An aspartate at the end of a strand, the first of an adjacent pair, marks the site addressed here on adenine phosphoribosyltransferase from Lachnoclostridium phytofermentans. The binder is a 77-residue minibinder. All structures are computed, and every effect on binding is a model's estimate rather than a measurement.

Target sequence: MKKLEEYVRSIPDFPEEGIIFRDVTSVLQDKDSLKMSIDQMQENLNGLDFDVIVGPESRGFIFGVPIAYNLNKAFIPVRKKGKLPCETVEMEYALEYGTATIEMHKDSIKPGQKVVIIDDLIATGGTIEAITKLIEQLGGEVVKIVFLMELEGLMGREKLKGYDIASVIKYAGK

Starting binder sequence: RRLEFPATLTLGRVLRLLLDDYRKREPAYIELFPDSHDDNVWVAQFIDARTPPSNPRVLGTAVVARFEDGSFVAVLR

Computed backbone of the complex, before any changes:
């Protein structure tokens, strides 16, 4: 059986020579790797007492919903500002190239709830840090954060220092 | 370090310009990852072409963003 990282498709010389494009969604196109990705991310939650799963658009939904389904938990989406229809809380945060604003429904997290965050890739960690702040503003406690992939060289794990973080596939950094 | 690129360039051309600069010093290639949350953002890792894929030496990284007007910014580490 192939390891999960072998299912992440590499497209050589795309868009130009000397560039290897990592097609991270190729995991979804194969039934074995789809199952492996969900199962291996979910294994990081074994024995953990928690109430709800939170995940950001777009690819955090793809992995967060199946895990929430398997574990019989609610799934709470985080979206870019302006996409959720009801009363929201929002967080503006800095990116290296600008700013972004995310939002959650105001009634999605109850005070004292234990929250797991699911996403597919951690790079700089800025979006996840903003999500942790939104959850805590609503009175939730972030008890674990799980990623499919981690780019160690962008130091997202350091930005999220103080949280329990797991990643299934790690790409070495400088 | 922050580099800006005009809207007349494609993503591929921007990445090649960054790669060509690294190649002045060492043989290199890019591993390119699409950002999880924004379709107009990519992460580029610059890899020493002499090292095996199983144990790569990362020379540096860049976050590349395309703005609505088609221009780009690259933030290098």
């Amino acid at each position: 059986m192939k390891k999960l990282e072998e299912y992440v498709r590499s497209i050589p010389d795309f868009p130009e020579e000397g560039i290897i494009f990592r097609d991270v969604t190729s995991v979804l196109q194969d039934k074995d790797s789809l199952k492996m990705s969900i199962d291996q991310m979910q294994e990081n939650l074994n024995g953990l007492d928690f109430d709800v799963i939170v995940g950001p658009e777009s690819r955090g939904f793809i992995f967060g919903v199946p895990i929430a389904y398997n574990l019989n938990k609610a799934f709470i989406p985080v979206r870019k500002k302006g996409k959720l229809p009801c009363e929201t809380v929002e967080m503006e945060y800095a990116l290296e190239y600008g700013t972004a604003t995310i939002e959650m429904h105001k009634d999605s997290i109850k005070p004292g709830q234990k929250v797991v965050i699911i996403d597919d890739l951690i790079a700089t960690g800025g979006t996840i840090e903003a999500i942790t702040k939104l959850i805590e503003q609503l009175g939730g406690e972030v008890v674990k954060i799980v990623f499919l992939m981690e780019l160690e060289g962008l130091m997202g794990r350091e930005k999220l220092k103080g949280y329990d973080i797991a990643s299934v596939i790690k790409y070495a950094g400088k | 370090r922050r580099l800006e690129f005009p809207a007349t360039l494609t993503l591929g051309r921007v990445l090649r310009l960054l790669l060509d600069d690294y190649r002045k010093r060492e043989p290199a290639y890019i591993e390119l990852f699409p950002d999880s949350h924004d379709d107009n953002v990519w992460v580029a890792q610059f890899i020493d072409a002499r090292t095996p894929p199983s144990n790569p030496r990362v020379l540096g990284t860049a976050v590349v963003a395309r703005f609505e007007d088609g221009s780009f910014v690259a933030v290098l580490r």

In the starting model, the binder's second strand pairs with the target backbone from Gly18 to Arg22, and its first helix lies against the neighboring target loop. Binder His37 reaches that aspartate, target Asp119, while the later binder strands face target Glu96, Tyr97, Leu151 and Leu154. Each trial is made on, and compared with, the working design, meaning the best one so far.

The L59H variant is set against the starting design, and its predicted binding is indistinguishable. Binder residue 59, on the fourth strand, forms a backbone hydrogen bond to target Lys174 as either leucine or histidine. A main-chain contact presumably cares little which side chain is attached. Leucine is retained.

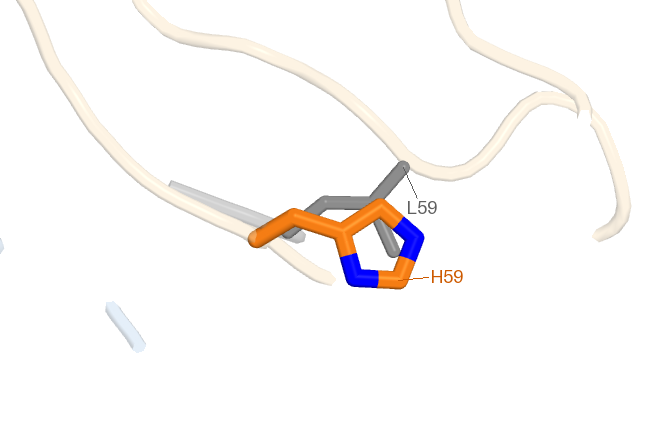
The L59H site, with the old side chain in gray and the new in orange; target residues, blue in these close-ups, are too distant to appear here. Throughout, dashed lines are the polar contacts of just the one model drawn; the description keeps to bonds found in a majority of the models.

E31V reads as a probable gain in predicted affinity. On the binder's second strand, Glu31 packs against target Arg22 and forms a salt bridge with it, whereas valine keeps only the packing. Elsewhere, binder Gln45 gains a hydrogen bond to the backbone of target Ala172. Valine's β-branched side chain favors strand geometry, which may steady the paired edge enough to outweigh the lost charge pair. E31V enters the working design.

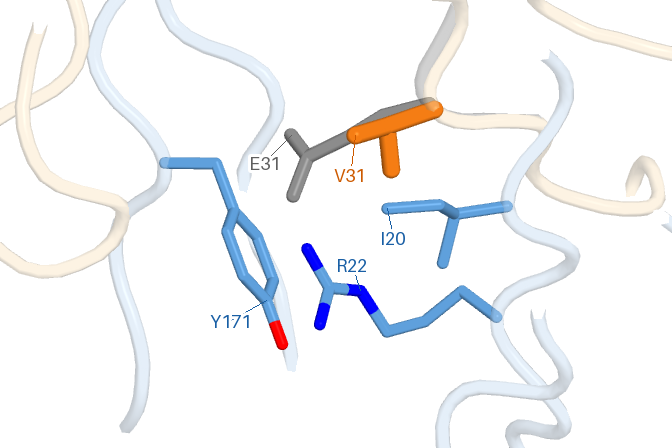
E31V with target Ile20, Arg22 and Tyr171.

With D38W/R77Y built into the binder, the target is expected to find it a looser partner. Loop residue Asp38 only grazes target Lys80, while tryptophan rests against Lys80 and Ala100. On the fifth strand, tyrosine preserves the packing of Arg77 against target Leu154 but reduces its salt bridge with Glu96 to a hydrogen bond. Binder Thr10 gains a hydrogen bond to target Glu16, yet helix residues Leu15 and Arg16 lose contacts with target Pro15, Glu16 and Glu17. The weakened electrostatics may matter, although the two substitutions cannot be separated. Neither is kept.

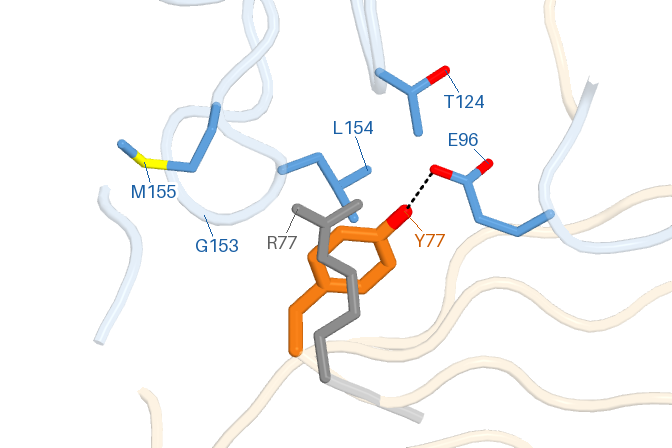
R77Y with target Glu96, Thr124, Gly153, Leu154 and Met155.

V75F seems not to matter for modelled binding. Val75, on the binder's fifth strand, touches target Glu96, and the longer phenylalanine reaches Tyr97 as well. There is evidently room for a ring, but the added contact brings no discernible benefit in this comparison, and the working design is unchanged.

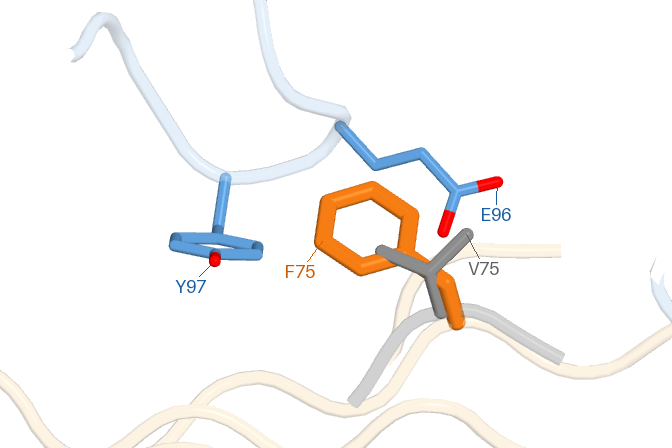
V75F with target Glu96 and Tyr97.

For L59R, the computed outcome relative to the working design is a wash. Binder residue 59 now makes only glancing contact with target Lys174, whether it is leucine or arginine. Taken with the histidine result, this suggests a peripheral position that tolerates quite different chemistries. Leucine again stays.

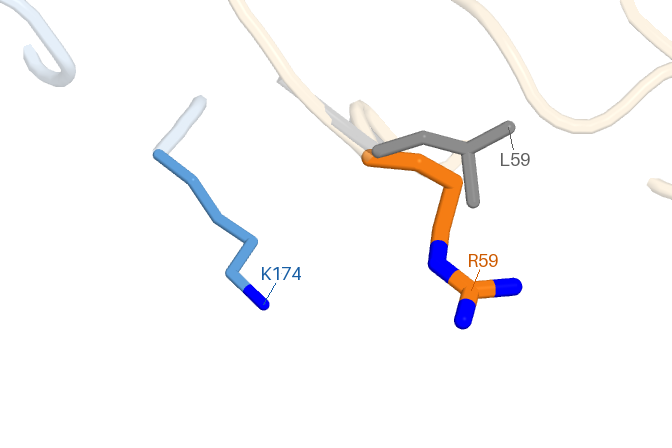
L59R with target Lys174.

Consider F33M/S36I, which tends to worsen predicted binding. Phe33, on the binder's second strand, lies against target Arg22, Leu151 and Tyr171, and methionine no longer reaches the tyrosine. In the following loop, Ser36 hydrogen-bonds to target Asp120 and the Ser58 backbone, whereas isoleucine merely packs against Arg59, Asp120 and Leu121. Neighboring binder residues 34, 35 and 37 also shed contacts. Losing the aromatic ring and placing a hydrocarbon beside a carboxylate are both plausible costs, and the pair is discarded without either being singled out.

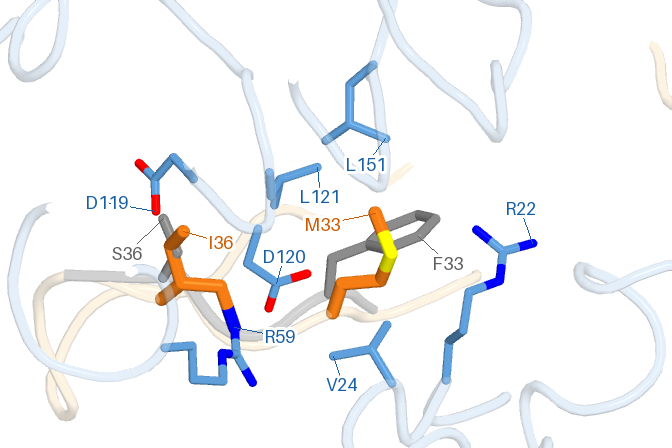
F33M/S36I with target Arg22, Val24, Arg59, Asp119, Asp120, Leu121 and Leu151.

Measured against the working design in the model, the L32G variant is far inferior in predicted binding. Binder Leu32 sits in the paired strand, with its side chain against target Ile19 and Phe21. Glycine keeps the backbone hydrogen bonds to target Ile20 and Arg22 but gives up that packing, and binder Leu15 and Pro34 lose their contacts with target Pro15 and Val24. Strand pairing alone thus appears insufficient: glycine probably leaves a hydrophobic gap and makes the strand more flexible. Leucine is retained.

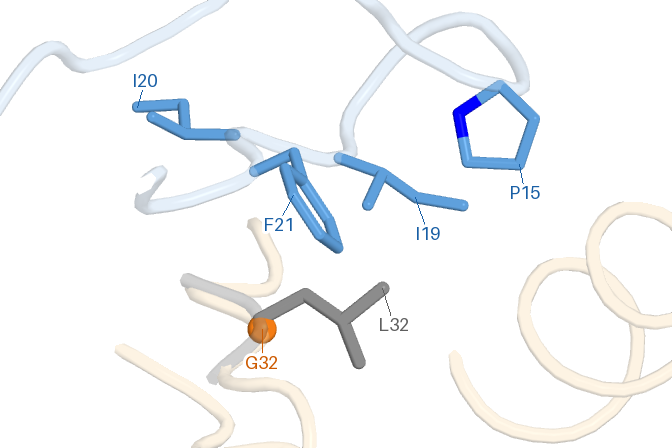
L32G with target Pro15, Ile19, Ile20 and Phe21.

The likely effect of G12A/V63E is a loss in computed affinity. In the binder helix, alanine turns the marginal contacts of Gly12 into packing against target Pro15 and Glu16. On the fourth strand, Val63 touches target Tyr97 and Leu154, while glutamate keeps only the tyrosine. New contacts from binder Arg16, Ser36 and Phe67 do not compensate. A carboxylate may fit poorly beside a leucine and near target Glu96, but the alanine could also contribute. Both substitutions are dropped.

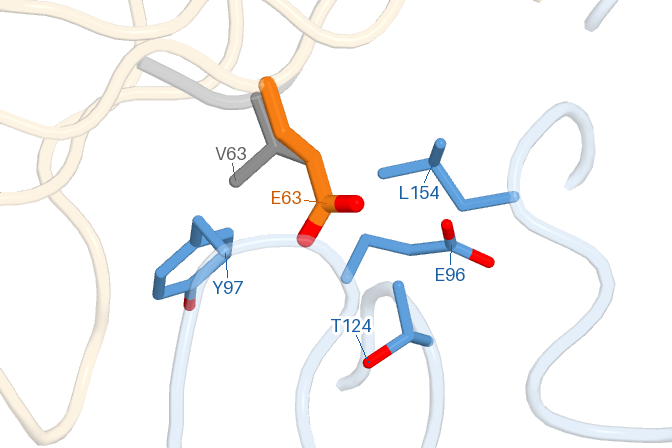
V63E with target Glu96, Tyr97, Thr124 and Leu154.

A binder carrying L15W is predicted to hold the target more loosely. Helix residue Leu15 rests on target Pro15 and Ile19, and tryptophan contacts only the latter. Binder Ser36 gains a hydrogen bond to target Arg59, but binder Arg16, Val31 and Pro34 all lose packing. The indole may be too bulky for this spot, displacing the surrounding interface, and the working design keeps leucine.

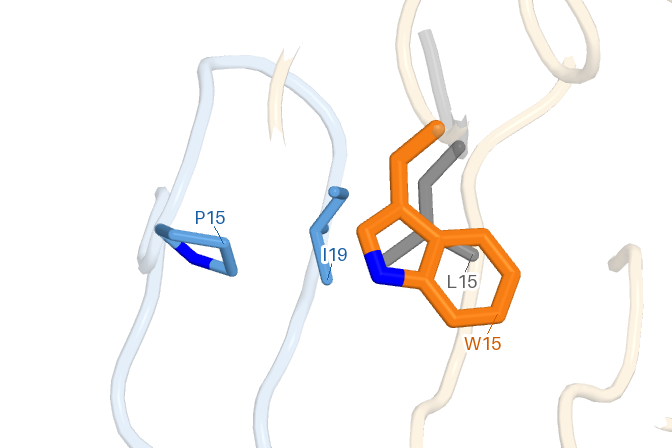
L15W with target Pro15 and Ile19.

I30P appears to hurt modelled binding. Binder Ile30 makes backbone hydrogen bonds with target Gly18 and Ile20 and packs against Ile19. Proline retains the Ile19 and Ile20 contacts but loses the bond to Gly18, as expected for a residue with no amide hydrogen to donate. In the helix, binder Arg16 shifts its salt bridge from target Glu17 to Glu16, and binder Leu19 leaves Gly18. The strand pairing probably frays at this end, and the substitution is not adopted.

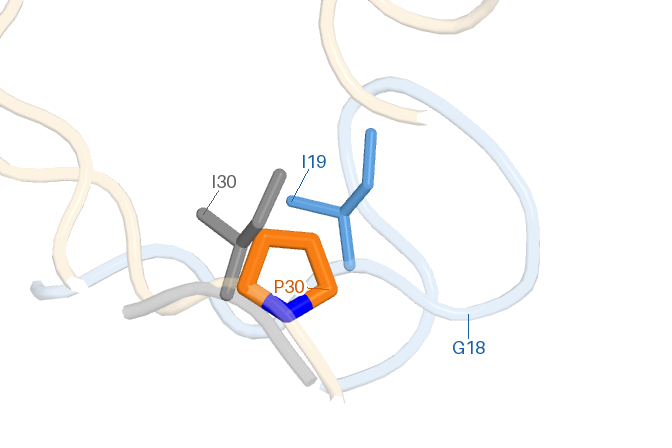
I30P with target Gly18 and Ile19.

With the working design as the reference, R2V/H37L comes out as a predicted loss. On the binder's first strand, valine removes the hydrogen bond from Arg2 to the target Glu96 backbone. Loop residue His37 packs against target Pro56, Asp119 and Thr127, hydrogen-bonds to the latter two, and bonds through the backbone to Lys80. Leucine replaces all this with packing against Glu57 and Lys80, and binder Ser36 loses its bond to target Asp120. The dismantled polar network is an attractive explanation, though neither substitution is tested alone. Both original residues stay.

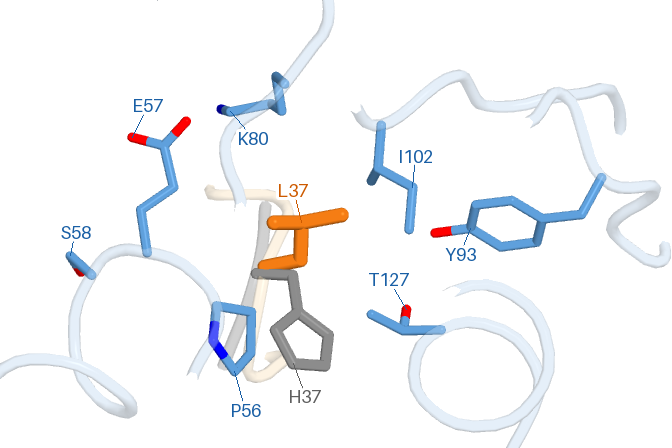
H37L with target Pro56, Glu57, Ser58, Lys80, Tyr93, Ile102 and Thr127.

Y29Q tends to weaken binding in the prediction. At the start of the paired strand, binder Tyr29 covers target Gly18 and Ile20. Glutamine still touches Ile20 and hydrogen-bonds to the Gly18 backbone, but binder Leu15, Arg16 and Leu19 lose contacts with target Pro15, Glu17 and Gly18, respectively. The flat ring may help hold this target loop against the helix in a way that a flexible amide cannot. Tyrosine is kept.

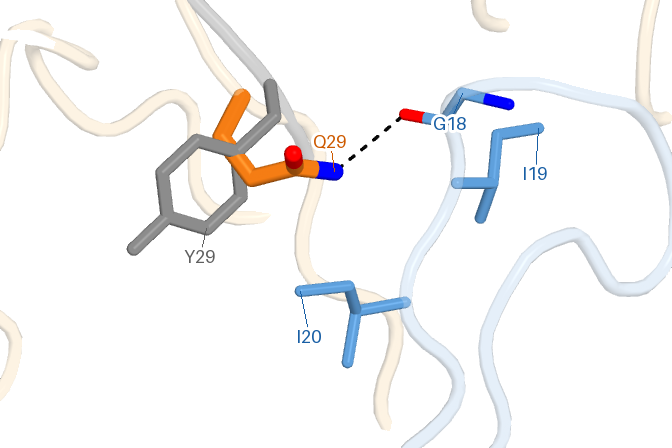
Y29Q with target Gly18, Ile19 and Ile20.

When the V43N/V75F variant is compared with the working design, its computed binding is superior. On the binder's third strand, asparagine packs against target Leu151 and Leu154 just as valine does, and Phe75 again adds Tyr97 to its Glu96 contact. Binder Val58 and Thr61 pick up target Lys174 and Gly153, while binder Pro34 and Asp35 lose contacts with target Val24 and Arg59. Because V75F alone is neutral on this same background, the gain probably comes from V43N, by itself or in concert with the phenylalanine. The contacts do not explain why asparagine is preferred. Both substitutions are carried forward.

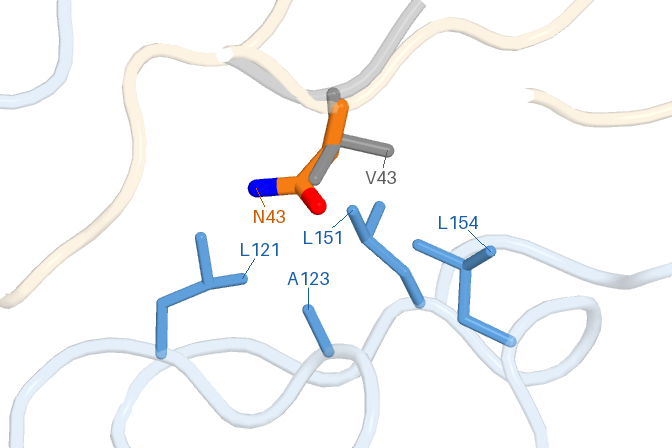
V43N with target Leu121, Ala123, Leu151 and Leu154.

S36N/F67T points to a large loss in predicted affinity. In the binder loop, asparagine keeps the hydrogen bonds that Ser36 now makes to target Asp119 and Asp120, adding packing on Asp120 and a bond to the Leu121 backbone. On the fourth strand, threonine abolishes the contact of Phe67 with target Tyr97, and binder Arg77 also loses a bond to the target Leu154 backbone. The missing ring is a reasonable suspect, but asparagine might equally strain the loop despite its extra contacts. The pair is rejected.

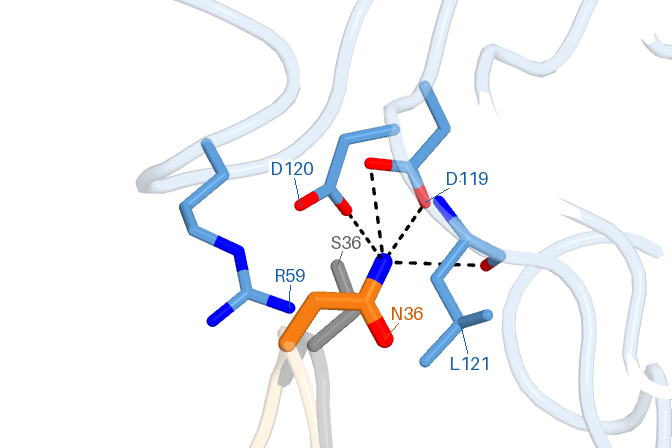
S36N with target Arg59, Asp119, Asp120 and Leu121.

If P53E is introduced, the target is expected to gain a weaker partner. Neither proline nor glutamate at this binder loop position makes a persistent target contact, so the interface offers no direct explanation. Proline may help by restraining the binder's own loop, and it is retained.

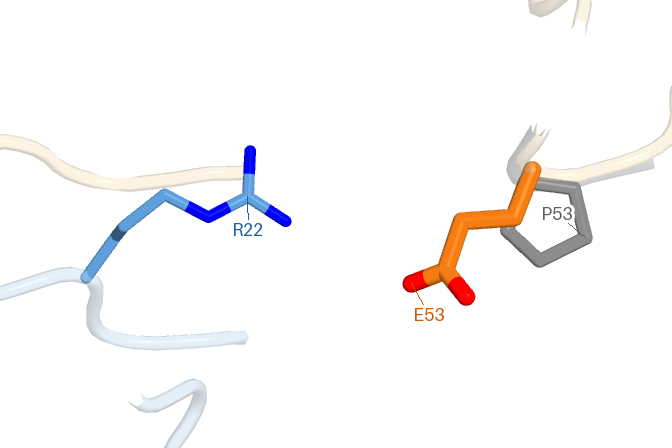
P53E with target Arg22.

Q45F seems to help predicted binding. On the binder's third strand, Gln45 gives up its hydrogen bond to the target Ala172 backbone, and phenylalanine packs against Leu151, Gly153, Leu154 and Tyr171. Binder Val31, Phe33 and Pro34 gain contacts with target Tyr171, Met149 and Asp23, respectively, while binder Thr61 and Val63 lose those with target Gly153 and Leu154. Covering this largely nonpolar patch with a ring is probably worth more than the polar bond it replaces. Q45F joins the working design.

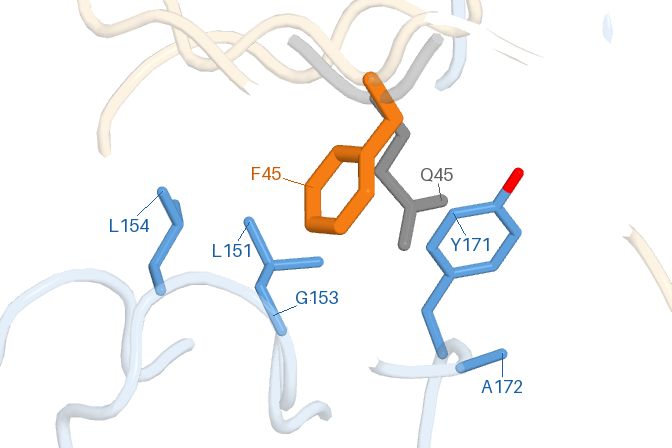
Q45F with target Leu151, Gly153, Leu154, Tyr171 and Ala172.

The best design overall is E31V/V43N/Q45F/V75F. Its predicted binding is far better than that of the starting design, and its interface is modelled with confidence.

Final binder sequence: RRLEFPATLTLGRVLRLLLDDYRKREPAYIVLFPDSHDDNVWNAFFIDARTPPSNPRVLGTAVVARFEDGSFVAFLR

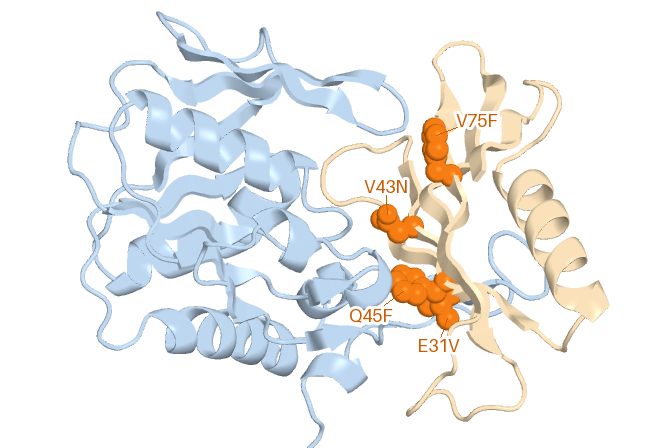
The final complex, with the target in pale blue, the binder in pale orange and the side chains that differ from the start as orange spheres.

The predictions favor a binder that pairs a strand with target Gly18 to Arg22 and supports it with nonpolar side chains: an aromatic at binder position 29, a residue with a free backbone amide at 30, valine rather than glutamate at 31, and above all leucine at 32, against target Ile19 and Phe21. They also favor an aromatic at binder position 45, over target Leu151, Leu154 and Tyr171, and asparagine at 43, at least alongside Phe75. Evidence from paired substitutions, which is less certain, supports keeping binder Phe33 and Phe67, the polar Ser36 and His37 at the target's aspartates, and an uncharged residue at 63. Binder position 59 appears permissive. The models disfavor glycine at 32, proline at 30, tryptophan in place of Leu15, glutamine in place of Tyr29, and glutamate in place of Pro53, even though that proline has no steady contact with the target.